Biochemist: The target is the protease production enhancer protein: MENLSIILVDDHKLFREGLKSLMENFTYIGQVQEASNGREFLQLLDDSTPDVVFMDIEMPEMDGITATRKAIDAFPDLNVVALSMYGNENYYTQMINAGAKGFILKNSGIQDVENAIQNVMSSNNYFSHEIFQRLIQGLGRKQQKTTNPELSAREEEIVFLICKGLSNQEIADKLYLSKRTVDKHRENILSKTHSKNTAGIVMYAVKNGIVEV

The starting design is a 92-residue minibinder: MSRRRRSGRLSERAKEVLRALLRELQEEFGDDDGEITLDDFIEAIQKYSEKNGGDTDAFKEVFQALFAFIRSKGKTNFRLTLEEFREFAREV

Structure prediction before any mutation:
């Protein structure tokens, strides 16, 4: 590895400057470009393709998930390393499914940053130990707050998307669930809302303030 | 006879975990032609961990090998049929 080009995408200027300064310790890095959001990042991609992108998940204008998906659609082999904060666990599967290959914490030390670069440049995935533990623990046990006590957070999301007109397959794709899992949730929703069909679910959603007419 | 050099990237413990996870997924999705997502896979890990105690290193081995398999098929997201998952299990 020599003269690697890097793009750092993060809306926090001091963090970006700190990460860039840390990277100056790596003799194999040549160019480090910066973007403060996903839209700026995509503009940089129009000019040239970097070797590695460090991508913050939550950003204004265009978030890291959307930016990653668009970039990978255009450049399927692009190496994207997601930058995670505590509390981003709900977005990990979305970043994975968007095509990110590496995952480190924003407060990672120099070793995790270097390991991430080395692994993705070798066509491997990289998950720091802490990220992997959070991925496993956060998805199965974390309950999102709901505004309707009869429905789970996931069920309420699915009801909302049903009201937006999405099919079960489209809902599965958007939420990164299997169609079978969405079908199971739909059956539970029908039971909990005492509905016979989709129209019943929509009526329930309107009555209970899940959506506005 | 260099078995480790050609195919297996998994320790014996990770192979044991993978076989148990495959059984869990087969019981839950075996008569459905749908795709197994990352959420489904993580949920299977969590159920296994609750029953048998966690082994983060073994889970990590399986997880990383599975992602390498997905990328070798030219996929950019985690969506596998159960048949593809069985293929993965045979290769490791």
């Amino acid at each position: 590895m020599e003269n690697l080009s890097i793009i750092l995408v993060d809306d926090h200027k001091l963090f970006r400057e700190g990460l860039k300064s840390l990277m100056e310790n790596f003799t194999y890095i040549g160019q480090v470009q910066e973007a403060s959001n996903g839209r700026e990042f995509l503009q940089l991609l129009d000019d040239s393709t970097p070797d590695v992108v460090f991508m913050d998940i939550e950003m204004p204008e265009m978030d890291g998930i959307t930016a990653t998906r668009k970039a990978i659609d255009a450049f399927p082999d692009l190496n994207v390393v997601a930058l995670s904060m505590y509390g981003n666990e709900n977005y990990y599967t979305q970043m994975i499914n968007a095509g990110a290959k590496g995952f480190i914490l924003k407060n990672s030390g120099i070793q995790d940053v270097e390991n991430a670069i080395q692994n993705v440049m070798s066509s491997n995935n990289y998950f720091s130990h802490e990220i992997f533990q959070r991925l496993i623990q956060g998805l199965g046990r974390k309950q999102q707050k709901t505004t309707n006590p009869e429905l789970s957070a996931r069920e309420e999301e699915i009801v909302f998307l049903i009201c937006k007109g999405l099919s079960n397959q489209e809902i599965a794709d958007k939420l990164y669930l299997s169609k079978r899992t969405v079908d199971k949730h739909r059956e539970n929703i029908l039971s909990k809302t005492h509905s016979k069909n989709t129209a019943g679910i929509v009526m329930y959603a309107v009555k209970n303030g899940i959506v506005e007419v | 006879m260099s078995r480790r050099r050609r195919s297996g990237r998994l320790s014996e413990r990770a192979k044991e975990v993978l076989r148990a996870l495959l059984r869990e997924l087969q019981e839950e999705f075996g008569d459905d032609d749908g795709e197994i997502t990352l959420d489904d896979f993580i949920e299977a890990i969590q159920k296994y961990s609750e029953k048998n105690g966690g082994d983060t290193d073994a889970f990590k081995e399986v997880f990383q090998a599975l992602f390498a398999f997905i990328r070798s098929k030219g996929k950019t997201n985690f969506r596998l049929t159960l048949e593809e998952f069985r293929e993965f299990a045979r290769e490791v």

Where is the site?

Structural biologist: It spans the target's helices and loops around residues 93–101, 125–141, 152–154 and 176–185. Every structure and binding outcome here comes from computation, not measurement. The starting design has no reliably modelled position on the target.

Biochemist: The first candidate has asparagine in place of Asp40, in the binder's second helix, and phenylalanine in place of Arg71, in its third. Neither original residue has assignable contacts. True or false: predicted binding weakens.

Structural biologist: True. The placement remains uncertain, so contacts offer no explanation. The starting design stays as the baseline, the best so far.

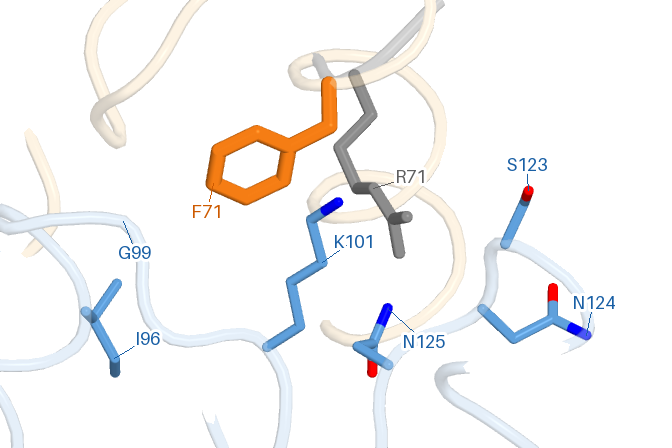
Phenylalanine in place of Arg71 near target Ile96 and Asn125, with the old side chain gray, the new orange and target residues blue. Throughout, dashed lines are the polar contacts of just the one model drawn; a bond that most other predictions lack is treated as absent in the text.

Biochemist: What follows from threonine in place of Gln46 and proline in place of Arg71, both helical positions without known partners?

Structural biologist: Predicted binding weakens, again without a dependable pose. Proline may disrupt the helix, but the two effects can't be separated.

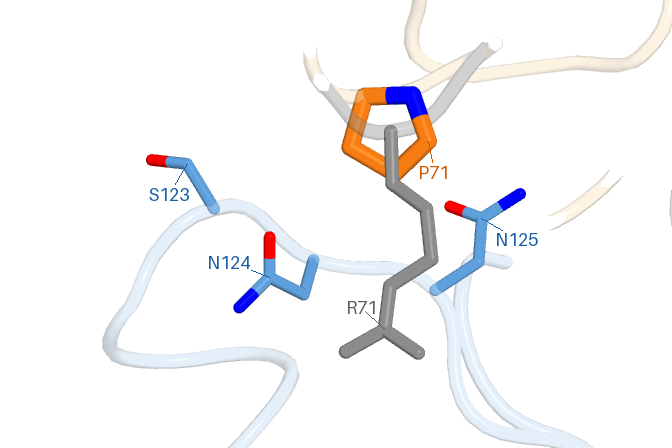
Proline in place of Arg71 near target Ser123 to Asn125, with the old binder overlaid on the new pose.

Biochemist: Is the binder better with serine in place of both loop residue Thr76 and strand residue Arg79, whose partners are also unknown?

Structural biologist: No, it's predicted to be on par, and its position is still unresolved. The baseline stands.

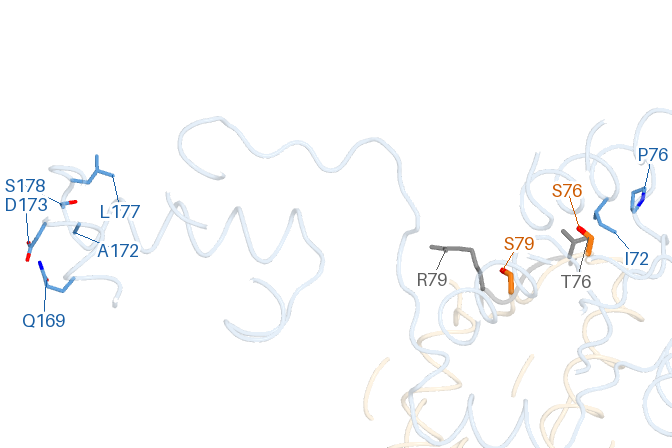
Serines in place of Thr76 and Arg79, with target Ile72, Gln169 and Asp173.

Biochemist: Give me the expected outcome of methionine in place of Glu28, in the first helix, and valine in place of Gly30, in the following loop. Neither has established contacts.

Structural biologist: Likely improved, and a credible pose emerges. Met28 grazes target Thr181, Lys184 and His185. Val30 rests against target Arg180 and Lys184, and its backbone hydrogen-bonds to Thr181. Nonpolar contact with the stems of those basic side chains may help, though neither substitution earns the credit alone. Both enter the baseline.

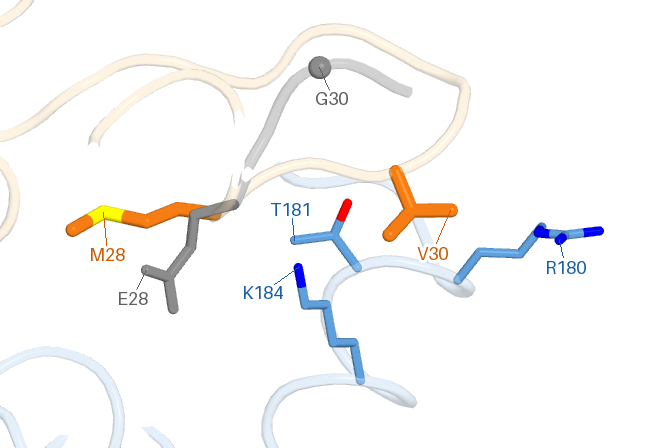
Valine in place of Gly30 and methionine in place of Glu28 by target Arg180, Thr181 and Lys184, with the old binder overlaid on the new pose.

Biochemist: Next is isoleucine in place of Glu35, a strand residue whose backbone hydrogen-bonds to target Arg154 and the backbone of Tyr176. True or false: predicted binding weakens.

Structural biologist: True, and the pose becomes uncertain. Isoleucine could make the same backbone bonds, so those contacts don't explain it.

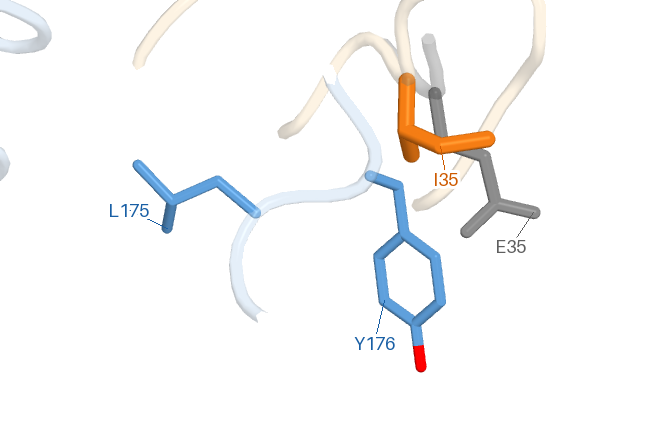
Isoleucine in place of Glu35 beside target Leu175 and Tyr176.

Biochemist: Loop residue Asp31 forms a salt bridge with target Arg180. What does glutamate in its place do?

Structural biologist: Predicted binding falls, and the placement is no longer reliable. The charge is unchanged, so the longer side chain may fit less well.

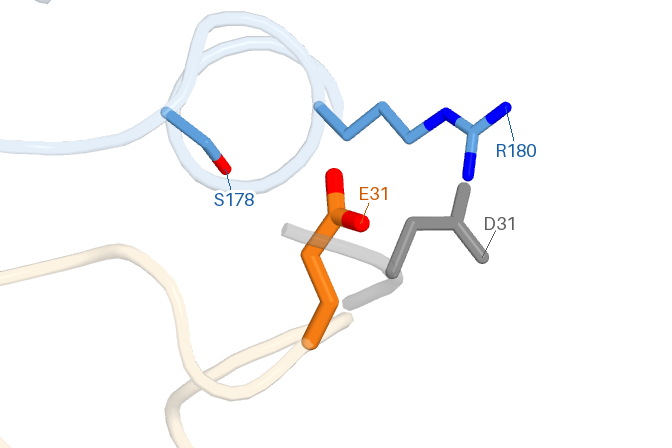
Glutamate in place of Asp31 beside target Ser178 and Arg180.

Biochemist: Is it a better binder with aspartate in place of Glu35 and glutamate in place of Phe67? The former makes those backbone bonds, and the latter, in the third helix, lies against target Ile96 and Asn125.

Structural biologist: No, it's predicted to be far poorer, with no trustworthy pose. Burying a charge against Ile96 could be costly, but Asp35 may contribute too.

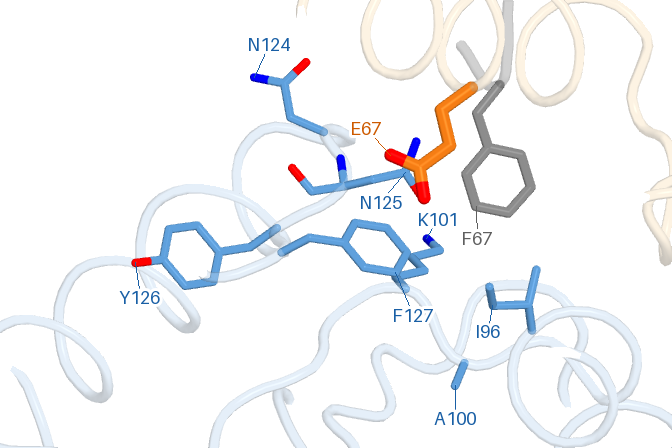
Glutamate in place of Phe67 near target Ile96, Asn125 and Phe127, with the variant overlaid on the earlier pose.

Biochemist: What do you expect from glutamine in place of Phe63, which sits in that helix against target Phe127 and Phe132?

Structural biologist: Likely much impaired, and the model can't settle on a placement. A polar amide is probably a poor substitute for a ring among aromatic neighbors.

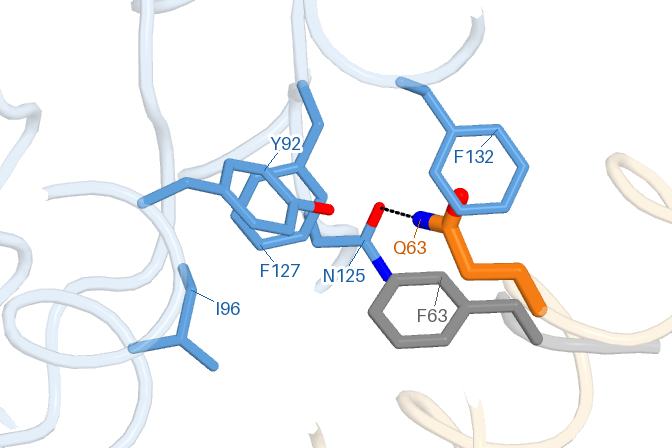
Glutamine in place of Phe63 near target Ile96, Phe127 and Phe132.

Biochemist: Take isoleucine in place of Glu27, whose backbone hydrogen-bonds to target Lys184, and methionine in place of Ile45, which meets target Ile136 from the second helix. True or false: predicted binding weakens.

Structural biologist: True, and the pose is doubtful. Losing an acid near a lysine, or changing the shape of a nonpolar contact, could each be responsible.

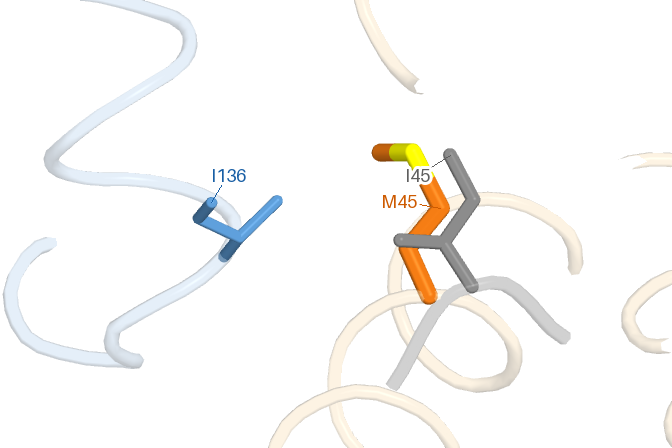
Methionine in place of Ile45 beside target Ile136.

Biochemist: What happens with isoleucine in place of Phe78, a loop residue brushing target Ile96 and Asn97, and threonine in place of Arg79, which leans on target Tyr176?

Structural biologist: Predicted binding weakens, and no clear pose remains. Both replacements are smaller and may leave gaps.

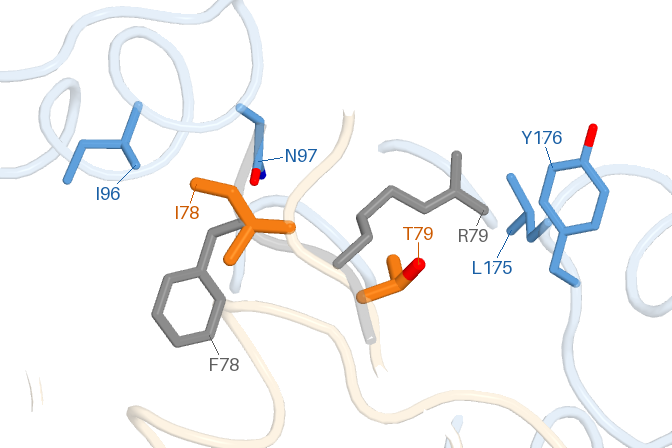
Isoleucine in place of Phe78 and threonine in place of Arg79, with target Ile96, Asn97 and Tyr176.

Biochemist: Lys60, in the third helix, touches target Phe132 and hydrogen-bonds to the backbone of Phe127. Is aspartate in its place better?

Structural biologist: No, it's predicted to be poorer, with an uncertain placement. A short acid presumably can't supply the nonpolar surface that lysine's stem offers Phe132.

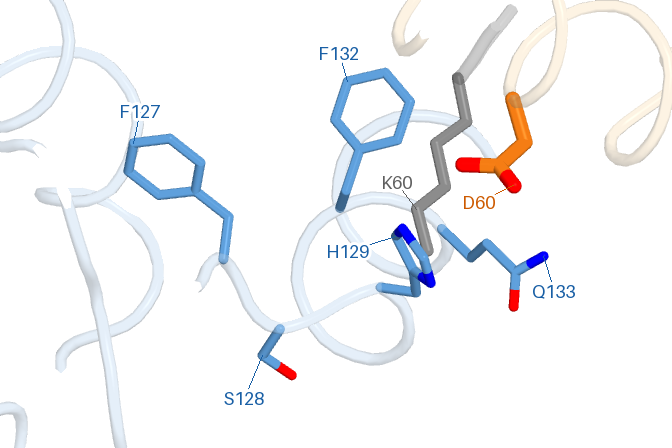
Aspartate in place of Lys60 near target Phe127, His129 and Phe132.

Biochemist: Give me the outlook for arginine in place of Asp39, which contacts target Ala153 from the second helix, with phenylalanine in place of Arg79, the neighbor of target Tyr176.

Structural biologist: Binding is likely much impaired, and the pose is unresolved. Target Arg141 and Arg154 might repel the new arginine, although Phe79 could share the blame.

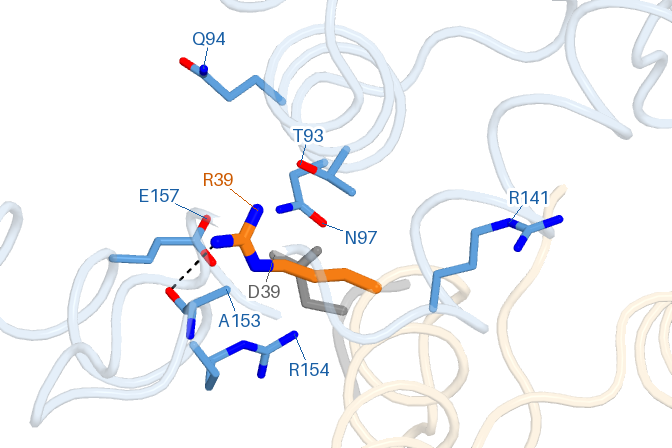
Arginine in place of Asp39 near target Arg141, Ala153 and Arg154.

Biochemist: Now tyrosine alone in place of Arg79, next to target Tyr176. True or false: predicted binding weakens.

Structural biologist: True, with no dependable placement. A ring apparently doesn't stand in for arginine here, though the contacts don't say why.

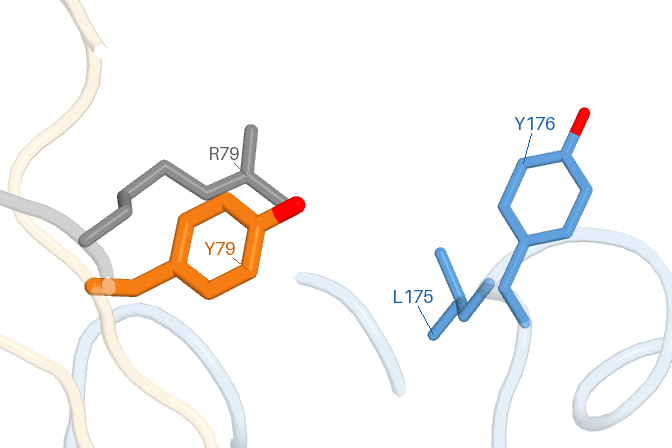
Tyrosine in place of Arg79 beside target Leu175 and Tyr176.

Biochemist: What is the consequence of leucine in place of Lys60, the residue touching target Phe132 and bonding to the Phe127 backbone?

Structural biologist: Predicted binding becomes much stronger. Leu60 gives up the hydrogen bond and nestles against target His129 and Phe132. Since leucine beats lysine and lysine beats aspartate, nonpolar packing seems to matter most here. Leu60 joins the baseline.

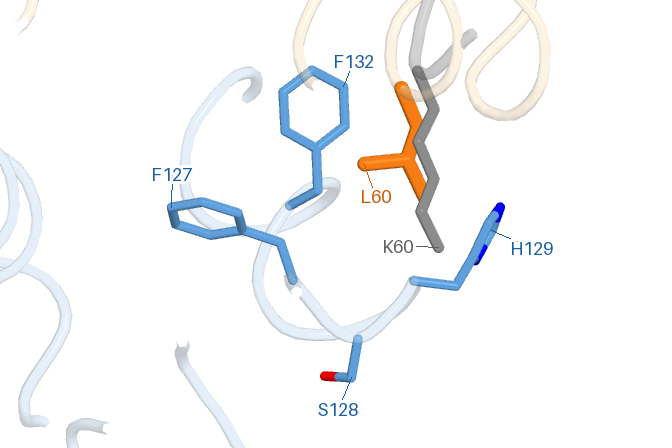
Leucine in place of Lys60 near target His129 and Phe132.

Biochemist: Is the binder better with aspartate in place of loop residue Gly34 and valine in place of strand residue Thr37? The glycine just reaches target Tyr176 and Leu177, and the threonine skims target Arg154.

Structural biologist: Yes, it's predicted to be better. Asp34 contacts target Leu177 and Thr181, and hydrogen-bonds to Thr181 and to both the side chain and backbone of Ser178. Val37 still only skims Arg154. The new bonds are a plausible cause, but neither substitution is tested alone. Both are kept.

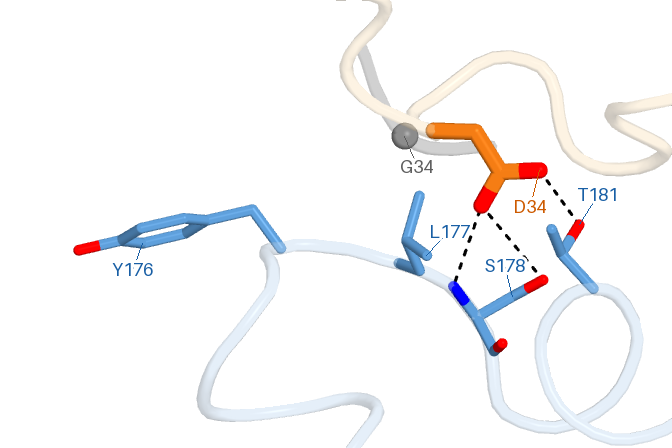
Aspartate in place of Gly34 near target Leu177, Ser178 and Thr181.

Biochemist: Phe67 now lies against target Ile96, Asn125 and Phe127. What's the expected outcome of arginine in its place?

Structural biologist: Likely impaired. Arg67 keeps those neighbors and hydrogen-bonds to Asn125 and the backbones of target Ile96 and Ala100, but the binder's Arg71 loses its bond to Asn125. The added bonds may not repay that loss and the burial of a charge.

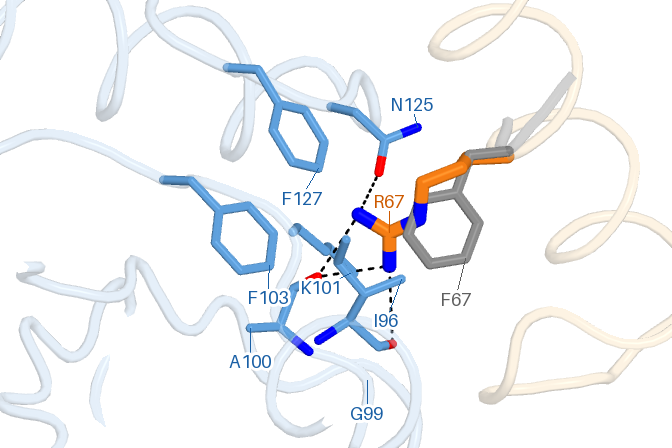
Arginine in place of Phe67 near target Ile96, Ala100, Asn125 and Phe127.

Biochemist: And leucine in place of Phe67, against those same target residues? True or false: predicted binding weakens.

Structural biologist: False, it strengthens. Leu67 keeps the same partners. The binder's Arg71 gains a hydrogen bond to the target's Ile96 backbone and contact with Gly99, and the binder's Phe78 backbone bonds to target Asn97, while binder Thr76 leaves target Ile72. A smaller, still nonpolar side chain may let its neighbors settle closer. Leu67 is kept.

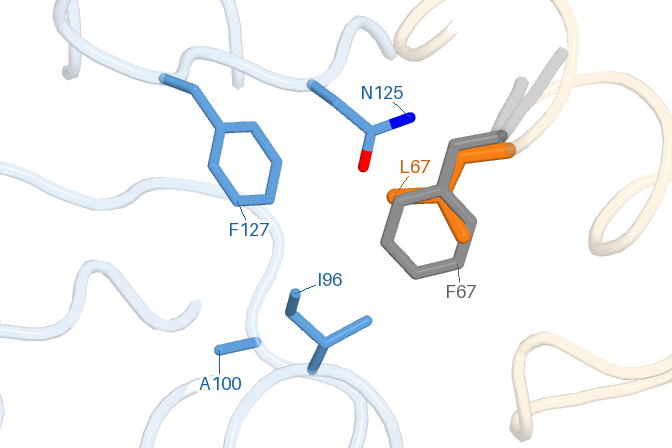
Leucine in place of Phe67 near target Ile96, Asn125 and Phe127.

Biochemist: Which design is best overall?

Structural biologist: That last candidate, carrying Met28, Val30, Asp34, Val37, Leu60 and Leu67. It is predicted to bind far better than the start, with a confidently modelled interface.

Its sequence is: MSRRRRSGRLSERAKEVLRALLRELQEMFVDDDDEIVLDDFIEAIQKYSEKNGGDTDAFLEVFQALLAFIRSKGKTNFRLTLEEFREFAREV

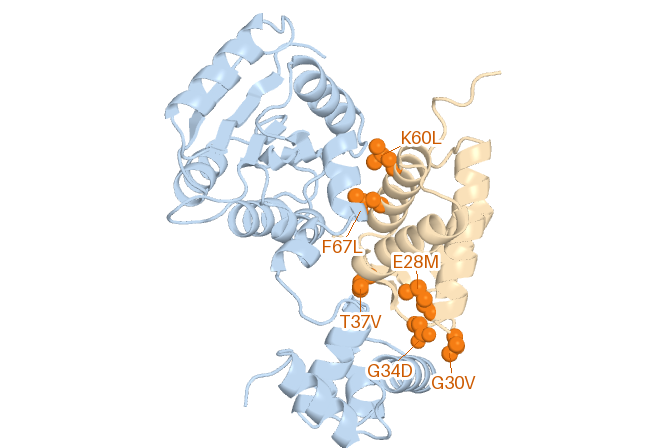
The final complex, with the target pale blue, the binder pale orange and side chains that differ from the start as orange spheres.

Biochemist: So what does this target want from a binder?

Structural biologist: The predictions favor nonpolar side chains across the target's Ile96, Phe127, Phe132 and Ile136: leucines at binder positions 60 and 67 and phenylalanine at 63, supported by Ile42, Ile45 and Phe59. At the edge, the binder's Arg71 bonds to target Asn125 and nearby backbone.

Around target residues 176–184, they favor a short acid at binder position 34, alongside Val30 and Asp31, with Glu35 pairing backbone to backbone with target Tyr176. The binder's Asp40 forms a salt bridge with target Arg154. Support for Val30 and Asp34 comes only from paired substitutions.

They disfavor aspartate at 60, glutamine at 63, charge at 67, a longer acid at 31, isoleucine at 35 and tyrosine at 79. On the nonpolar patch, a well-fitting hydrophobic side chain is predicted to be worth more than extra hydrogen bonds.